# Recognition of a bacterial SnoaL-like protein by a designed nanobody

The target is a bacterial SnoaL-like domain-containing protein, or possibly one domain of it, and the binder is a nanobody of 121 residues.

Target sequence: MTTTSPPTIDARLAALLDKQEISELLVRYMRAVDRGDVETARACYLPGATEDHGGVFTGTADDYIDSVAEALSHPKGVSSHVTTNILIELDGDRAQAESYVLAFARVRTPEGTVGDSLCGARLLDDLEKVDGRWGLRHRALRWDWNHDMERSEGWVYGLLTDPSNLVKSKKFPDDLVYRSFGENA

Starting nanobody: EVQLVESGGGLVQPGGSLRLSCAASGFKFKYSDMYWVRQAPGKGLEWVSEISKFLGTTKYPDSVKGRFTISRDNAKNTLYLQMNSLRPEDTAVYYCAKRNIFVEDPKDDYRGQGTLVTVSS

In silico complex, binder last:
């Protein structure tokens, strides 16, 4: 965008607030995915939004979420999506965002072997502000790289603690992140 | 509730062919990866085929590759296994299965009651 004069302080603050809200939306989506909070993940999309999952899926976001809901919400599932390198371009009540994702998942092959997979990918998002709230209008995923690895559960070569003592993350709604303010798990 | 009902098993001679069917209900079949597994007498479960939910990509272990073909009809919520060039070692109870690949314990898989295939002279 080109202007003949710099934006006002108020316009710059509004843009900063919009970018913060969009950034939080993007990371809230990934928490919802990793914790199996299916309805929060769905709510990040605007009604009628679309998903292009880089050759894995193309269609409505509702159909995409439906197609992965069971996998995401399984209490024994293990995944971690790290969102970073977020760049946002605003145009009024519309925005485009690029973000990078490191996506870890533990998987079981058809042969029954358990392994770990790490993918690098980018999300190219079209967003709209509707009724004062930002949401995804279209999400496109593009794959960059992948490493499939043998499962390892050494927990820092056995130096951390007895693995039976580790307090692990849980899925929605039981994870500690869903506690009320002032409540400890 | 997830229901999987296998049919089409029976007695067949070596070199023969058989087609198994699996009627699925209680879940969104078109969004599920689907599997056939079998259990021969006195043995554990053996995976025999997979068909993916999105691309319809098929996979087979070497023991059946080239002889078995998995397919699906999403409109009818039905999974199929075409078995050709059957051998006595293919004798087993065949199960239709629904798996979550993000769960390492196979006890959480869904399987039907199975259909018996006997390959014998």

Residues are numbered sequentially along each chain, not by an antibody scheme. On the target, the site includes a hydrophobic patch where Val56 and Phe57 meet a helix bearing Tyr64, Asp66, Ser67, Val68, Glu70 and Ala71. It continues across a loop with His74 and Lys76, a strand from Ala105 to Arg108, and the nearby Pro110, Glu111, Val114 and Arg151. All structures and binding effects described here are computed, not measured. Each round mutates the baseline, the best design so far.

Round 1. The P106D mutant is classed as strongly reducing predicted affinity. Pro106 in the binder's CDR3 only grazes the target's Arg108, yet with aspartate the nanobody cannot be placed reliably. So slight a contact does not explain the loss; proline's rigid ring may help shape this version of the loop.

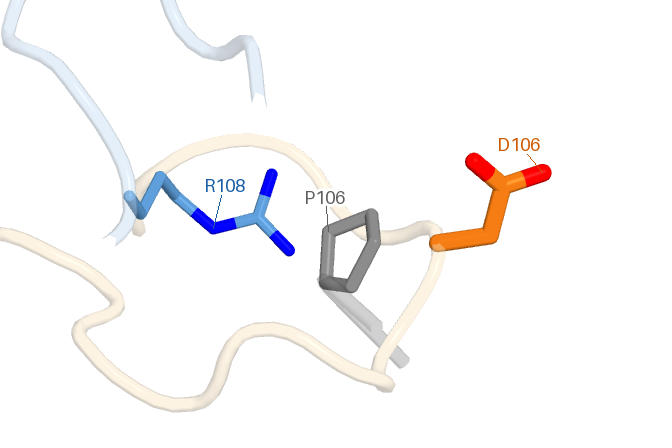
P106D beside the target's Arg108, with the old side chain in gray, the new one in orange and the target in blue. Throughout, dashed lines are the polar contacts of just the one model drawn; the text goes by what most predictions agree on, which may be fewer bonds.

Round 2. With L55F, predicted binding is essentially unaffected. Leu55 in CDR2 brushes the target's Gly55, and the larger phenylalanine finds no lasting partner. The starting design remains the baseline.

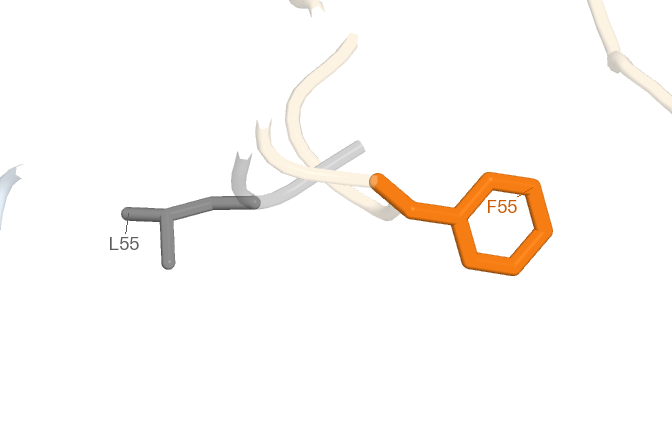
L55F, with the old binder laid onto the new pose and no target residue close enough to draw.

Round 3. Incorporating Y31N+F54W+K107D is expected to boost affinity. The binder's Phe54 rests on the target's Val56, Phe57 and Ser67; Trp54 keeps these, reaches Tyr64 and Val68, and hydrogen-bonds to Ser67. An indole, broad and equipped with an NH, suits a hydrophobic patch bordered by serine. In CDR1, Asn31 stays against the target's Ser67 and exchanges tyrosine's hydrogen bond to Asp63 for one to the Asp66 backbone. Binder position 107 has no stable contact before or after. Tryptophan is a plausible contributor, but the mutations are not separated here, and all three enter the baseline.

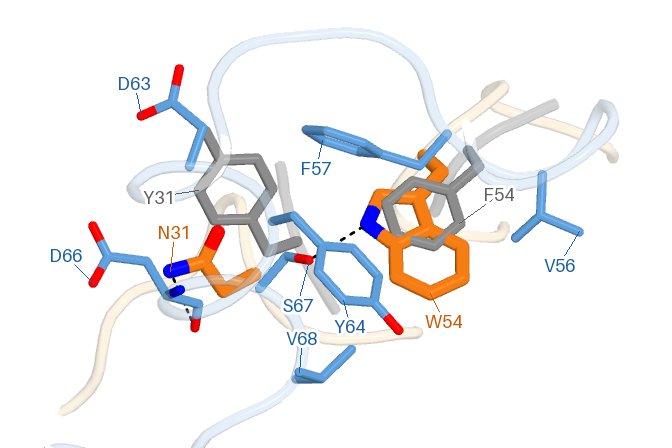
F54W and Y31N among the target's Val56, Phe57, Asp63, Tyr64, Asp66, Ser67 and Val68.

Round 4. The P106D variant of the new baseline is predicted to bind far worse. Again a glancing contact with the target's Arg108 gives way to an uncertain binding mode, so the round 3 mutations do not make this replacement tolerable.

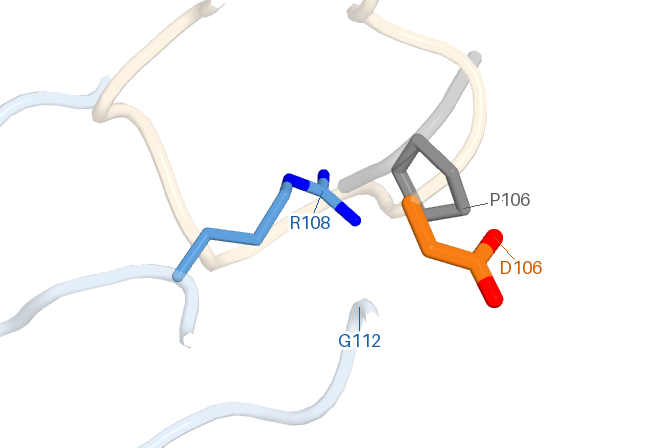
P106D near the target's Arg108 and Gly112.

Round 5. The W54Y+F102Y+E104W mutant is classed as sharply lowering computed affinity. It shrinks the binder's ring on the hydrophobic patch and adds a hydroxyl to its Phe102, which lies against the target's nonpolar Ala71, Ala105 and Val107. It also removes the Glu104 carboxylate that pairs with the target's Arg106 and Arg151. Any of these could hurt, and no dependable structure emerges to distinguish them.

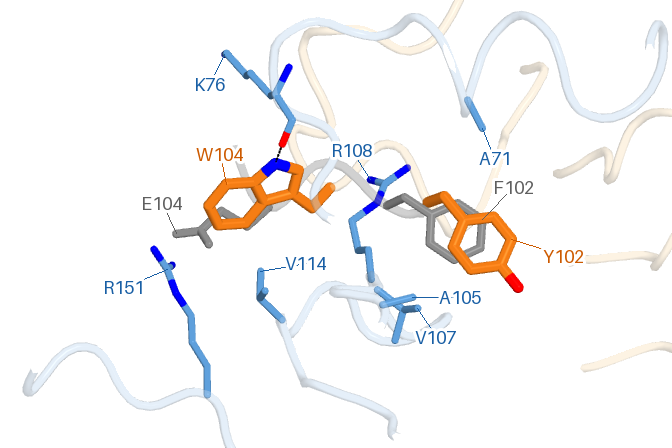
F102Y and E104W with target residues including Ala71, Ala105, Val107, Val114 and Arg151.

Round 6. With E104D, modelled binding suffers. The binder's Glu104 forms salt bridges with the target's Arg106 and Arg151, leans on Val114 and makes a backbone hydrogen bond to Arg108. Aspartate pairs with Arg108 and Arg151 but leaves Arg106 and Val114. Nearby, the binder's Val103 loses its bond to the target's Arg108, and Asp105 replaces Asp108 of CDR3 in packing against the target's Lys76. Since charge is conserved, glutamate's extra reach appears to matter.

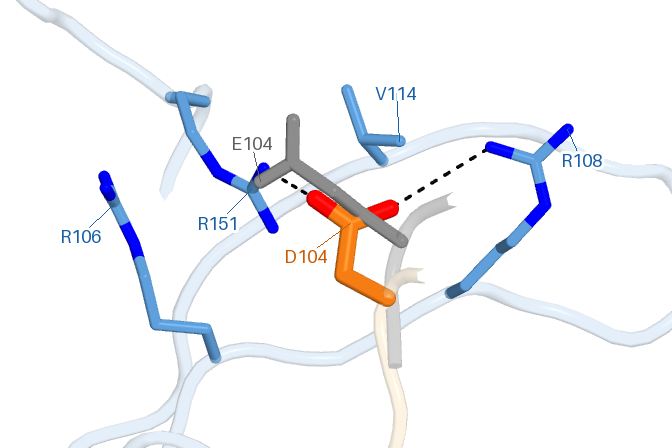
E104D among the target's Arg106, Arg108, Val114 and Arg151.

Round 7. Incorporating N31Y+K98L+V103T is expected to reduce affinity greatly. Leucine cannot keep the salt bridge from the binder's Lys98 to the target's Glu70, and threonine adds polarity where the binder's Val103 meets the target's His74 and Lys76. N31Y restores the starting residue. The complex is too uncertain to show new contacts, and no single mutation can be blamed.

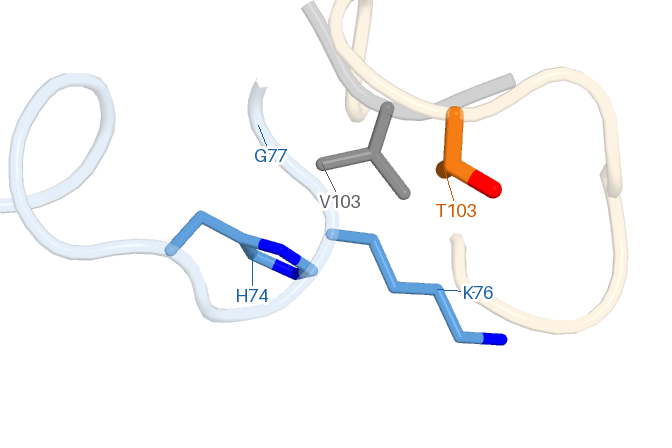
V103T beside the target's His74, Lys76 and Gly77.

Round 8. The E50A+W54M+V103H variant is predicted to bind much worse. Of tryptophan's partners on the target, Met54 retains only Phe57, and the binder's neighbouring Lys53 loses its hydrogen bond to the target's Ser67 backbone. In the binder, Ala50 gives up a marginal contact with the target's Pro110, while His103 keeps valine's contacts and adds a hydrogen bond to the target's His74. The uncovered hydrophobic patch is the likeliest cause, though it is not isolated.

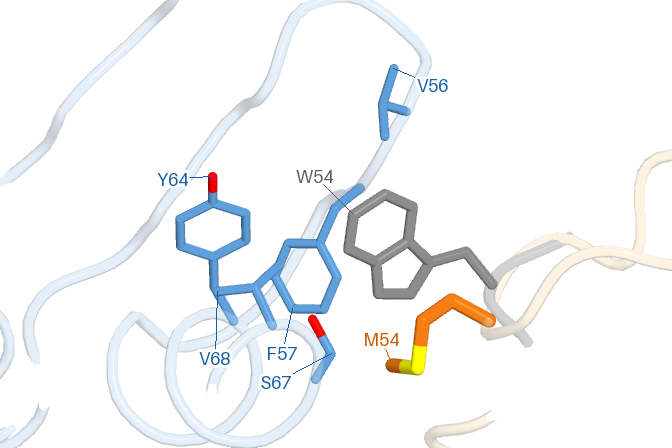
W54M against the target's Val56, Phe57, Tyr64, Ser67 and Val68.

Round 9. The E50K+F102E+D105G mutant is classed as reducing predicted affinity. The binder's residue 102 leaves the target's Ala71, Ala105 and Val107 for Lys76, as might be expected of a charge placed on a nonpolar surface. Its Gly105 trades a salt bridge with the target's Lys76 for a backbone hydrogen bond to Arg108, while its Ile101 loses backbone pairing with that arginine. The binder's Lys50, like the glutamate, only skims the target's Pro110. The contacts suggest a less well seated CDR3.

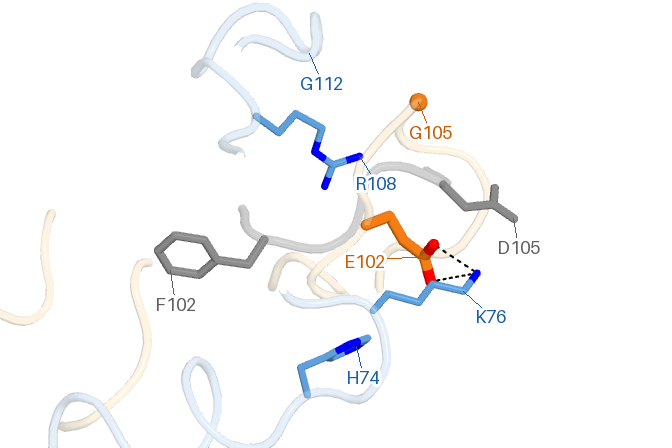
F102E and D105G near the target's His74, Lys76, Arg108 and Gly112, with the old binder laid onto the new pose.

Round 10. With N31R, predicted binding suffers badly. Arginine gains a salt bridge to the target's Asp66, but gives up asparagine's bond to that residue's backbone and its contact with Ser67. The binder's Lys53 and Trp54 also lose their hydrogen bonds to that serine. The long side chain seems to form its ion pair at the expense of the fit along the helix.

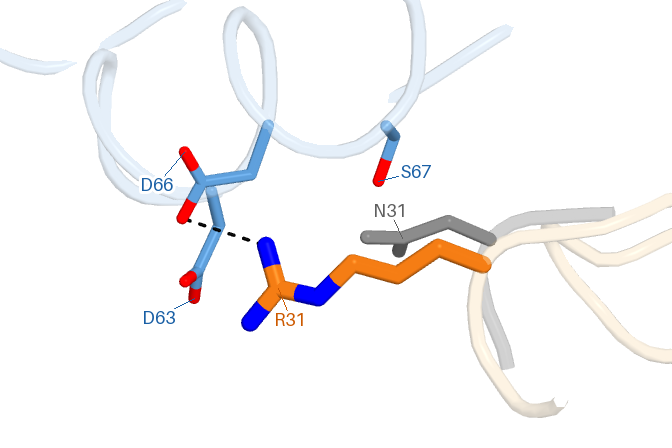
N31R beside the target's Asp63, Asp66 and Ser67.

Round 11. Incorporating E104K is expected to cut affinity severely. A positive charge replaces the carboxylate paired with the target's Arg106 and Arg151, and no trustworthy binding mode remains. Repulsion is the natural inference. Together with round 6, this suggests that both charge and length count here.

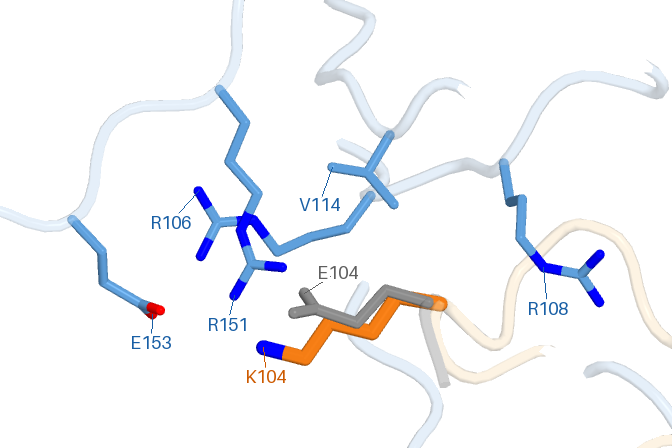
E104K among the target's Arg106, Arg108, Val114, Arg151 and Glu153.

Round 12. The E50T variant is predicted to bind better and becomes the baseline. Threonine, like glutamate, makes only passing contact with the target's Pro110. The visible gain lies elsewhere, as the binder's Ile101 settles against the target's Val107. A smaller, neutral residue in CDR2 may help CDR3 seat itself, but its own contacts do not explain the result.

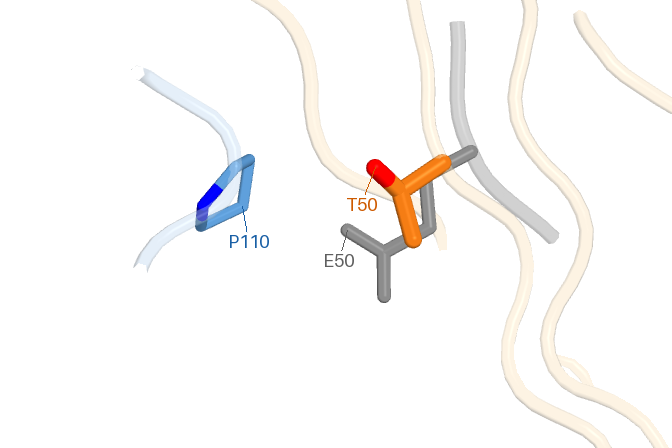
E50T near the target's Pro110.

Round 13. The T57D+I101P+P106D mutant is classed as enhancing computed affinity, and all three mutations are carried forward. The binder's Pro101 loses isoleucine's contact with the target's Val107 but keeps the backbone pairing with Arg108, which proline can make through its carbonyl. Its Asp57 has no persistent partner, and its Asp106 merely brushes that arginine. The binder's Glu104 regains the target's Arg106, a contact that varies between baselines, and its Asp105 adds a backbone hydrogen bond to Arg108. Meanwhile, its Phe102 leaves the target's Ala71 and its Asp108 stops pairing with the target's Lys76. P106D, very harmful alone in earlier baselines, is thus tolerated here. Perhaps Pro101 supplies the lost rigidity, although T57D or the earlier E50T could also be responsible.

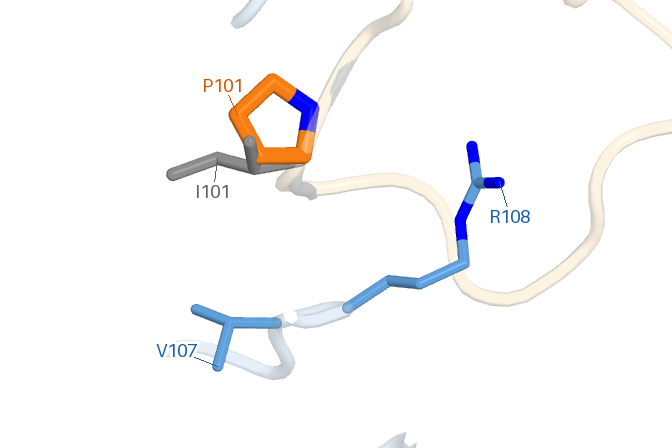
I101P beside the target's Val107 and Arg108.

Round 14. With W54V, modelled binding weakens. Valine touches only the target's Phe57, losing Val56, Tyr64, Val68 and Ser67 along with the hydrogen bond. This single mutation supports the reading of rounds 3 and 8: hydrophobicity alone seems insufficient unless the side chain spans the patch.

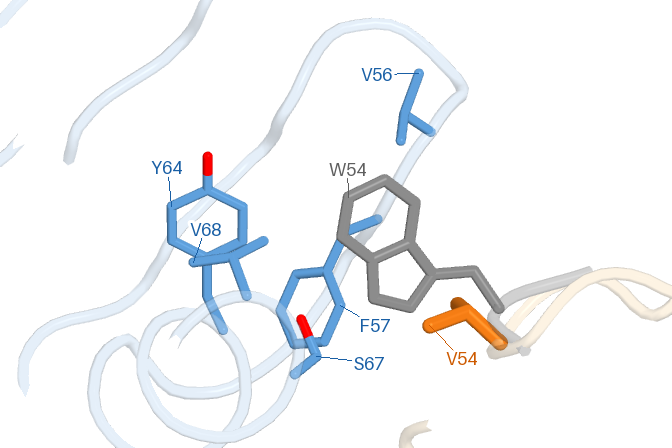
W54V against the target's Val56, Phe57, Tyr64, Ser67 and Val68.

Round 15. Incorporating L55G+N100G+D105N is expected to lower affinity steeply. In this baseline, the binder's Leu55 and Asn100 rest on the target's Val56 and Ala71 respectively, and its Asp105 pairs with the target's Lys76. The glycines remove those packing side chains and may loosen their loops, while asparagine removes the charge. No reliable complex results, so the share of each is unknown.

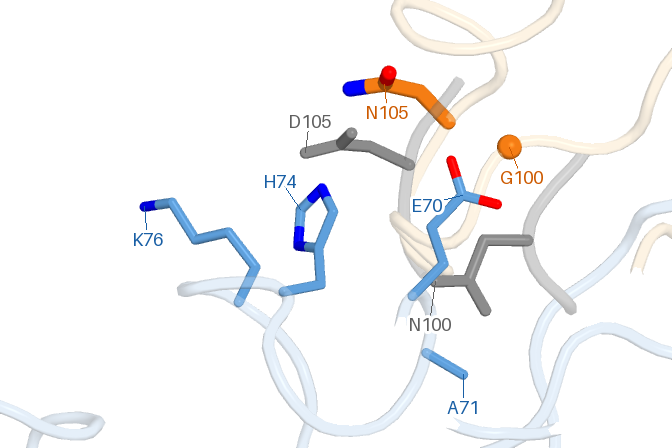
D105N and N100G near the target's Glu70, Ala71, His74 and Lys76.

Round 16. The R99G variant is predicted to bind worse. The binder's Arg99 sits near the like charge of the target's Arg108, but also hydrogen-bonds to the Pro110 backbone. Glycine removes both interactions, and the binder's Tyr35 slips off that proline. New contacts from the binder's Asn100 to the target's Arg108, and from its Asp108 to the target's His74 and Lys76, do not compensate. Arginine's bond, or its support of the loop, apparently outweighs the repulsion.

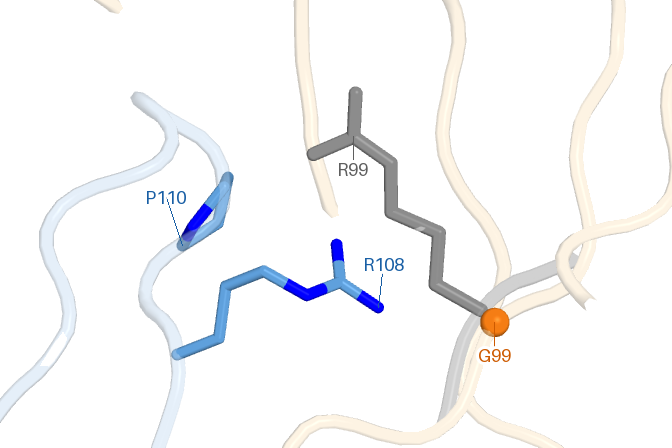
R99G beside the target's Arg108 and Pro110.

Round 17. The L55D+E104V+D105S mutant is classed as greatly reducing predicted affinity. The binder's Val104 still lies against the target's Arg106 and Val114 but cannot form salt bridges, and its Ser105 scarcely reaches the target's Lys76 and Arg108. In CDR2, Asp55 leaves the target's Val56, and Trp54 loses its hydrogen bond to the target's Ser67. Lost charge pairing and poorer packing may both contribute.

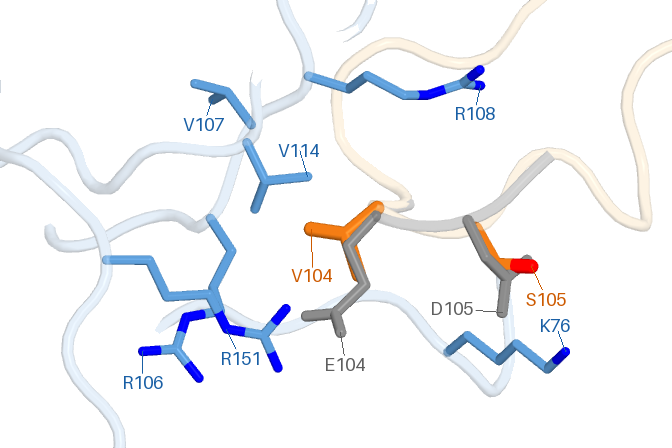
E104V and D105S among the target's Lys76, Arg106, Val107, Arg108, Val114 and Arg151.

The best design is the baseline from round 13, carrying Y31N+E50T+F54W+T57D+I101P+P106D+K107D. It is predicted to bind far better than the starting nanobody, with a confidently modelled interface.

Final nanobody: EVQLVESGGGLVQPGGSLRLSCAASGFKFKNSDMYWVRQAPGKGLEWVSTISKWLGDTKYPDSVKGRFTISRDNAKNTLYLQMNSLRPEDTAVYYCAKRNPFVEDDDDDYRGQGTLVTVSS

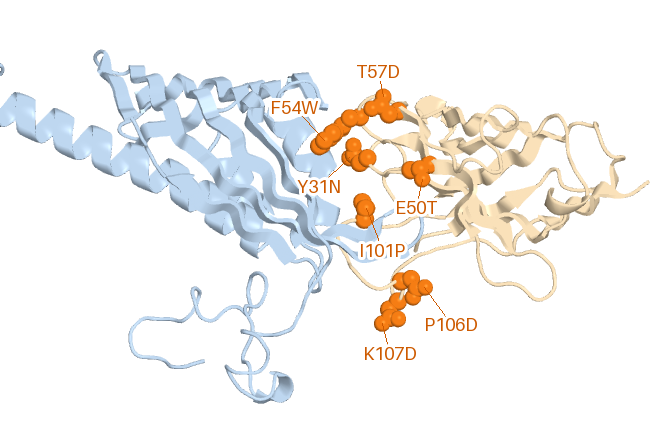
The whole final complex, with the target in pale blue, the binder in pale orange and side chains that differ from the start as orange spheres.

At the target's hydrophobic patch and helix, the predictions favor a large aromatic hydrogen-bond donor, tryptophan, at binder position 54. They prefer the compact Asn31 to arginine, and the best design keeps the binder's Lys53 bonded to the target's Ser67 and its Lys98 paired with the target's Glu70. Along the target's strand, the favored CDR3 offers backbone pairing at 101, nonpolar side chains at 102 and 103, and Arg99 to reach the target's Pro110. The target's Arg106 and Arg151 call for glutamate at binder position 104, while its Lys76 is met by the binder's Asp105 and Asp107, though neither aspartate is tested alone. At binder position 50, threonine is preferred to glutamate.

The predictions disfavor a small side chain at binder position 54, a shortened or reversed charge at 104, and glycine at 99. They also warn against P106D on its own: aspartate is accepted there only in the design that also carries Thr50, Asp57 and Pro101.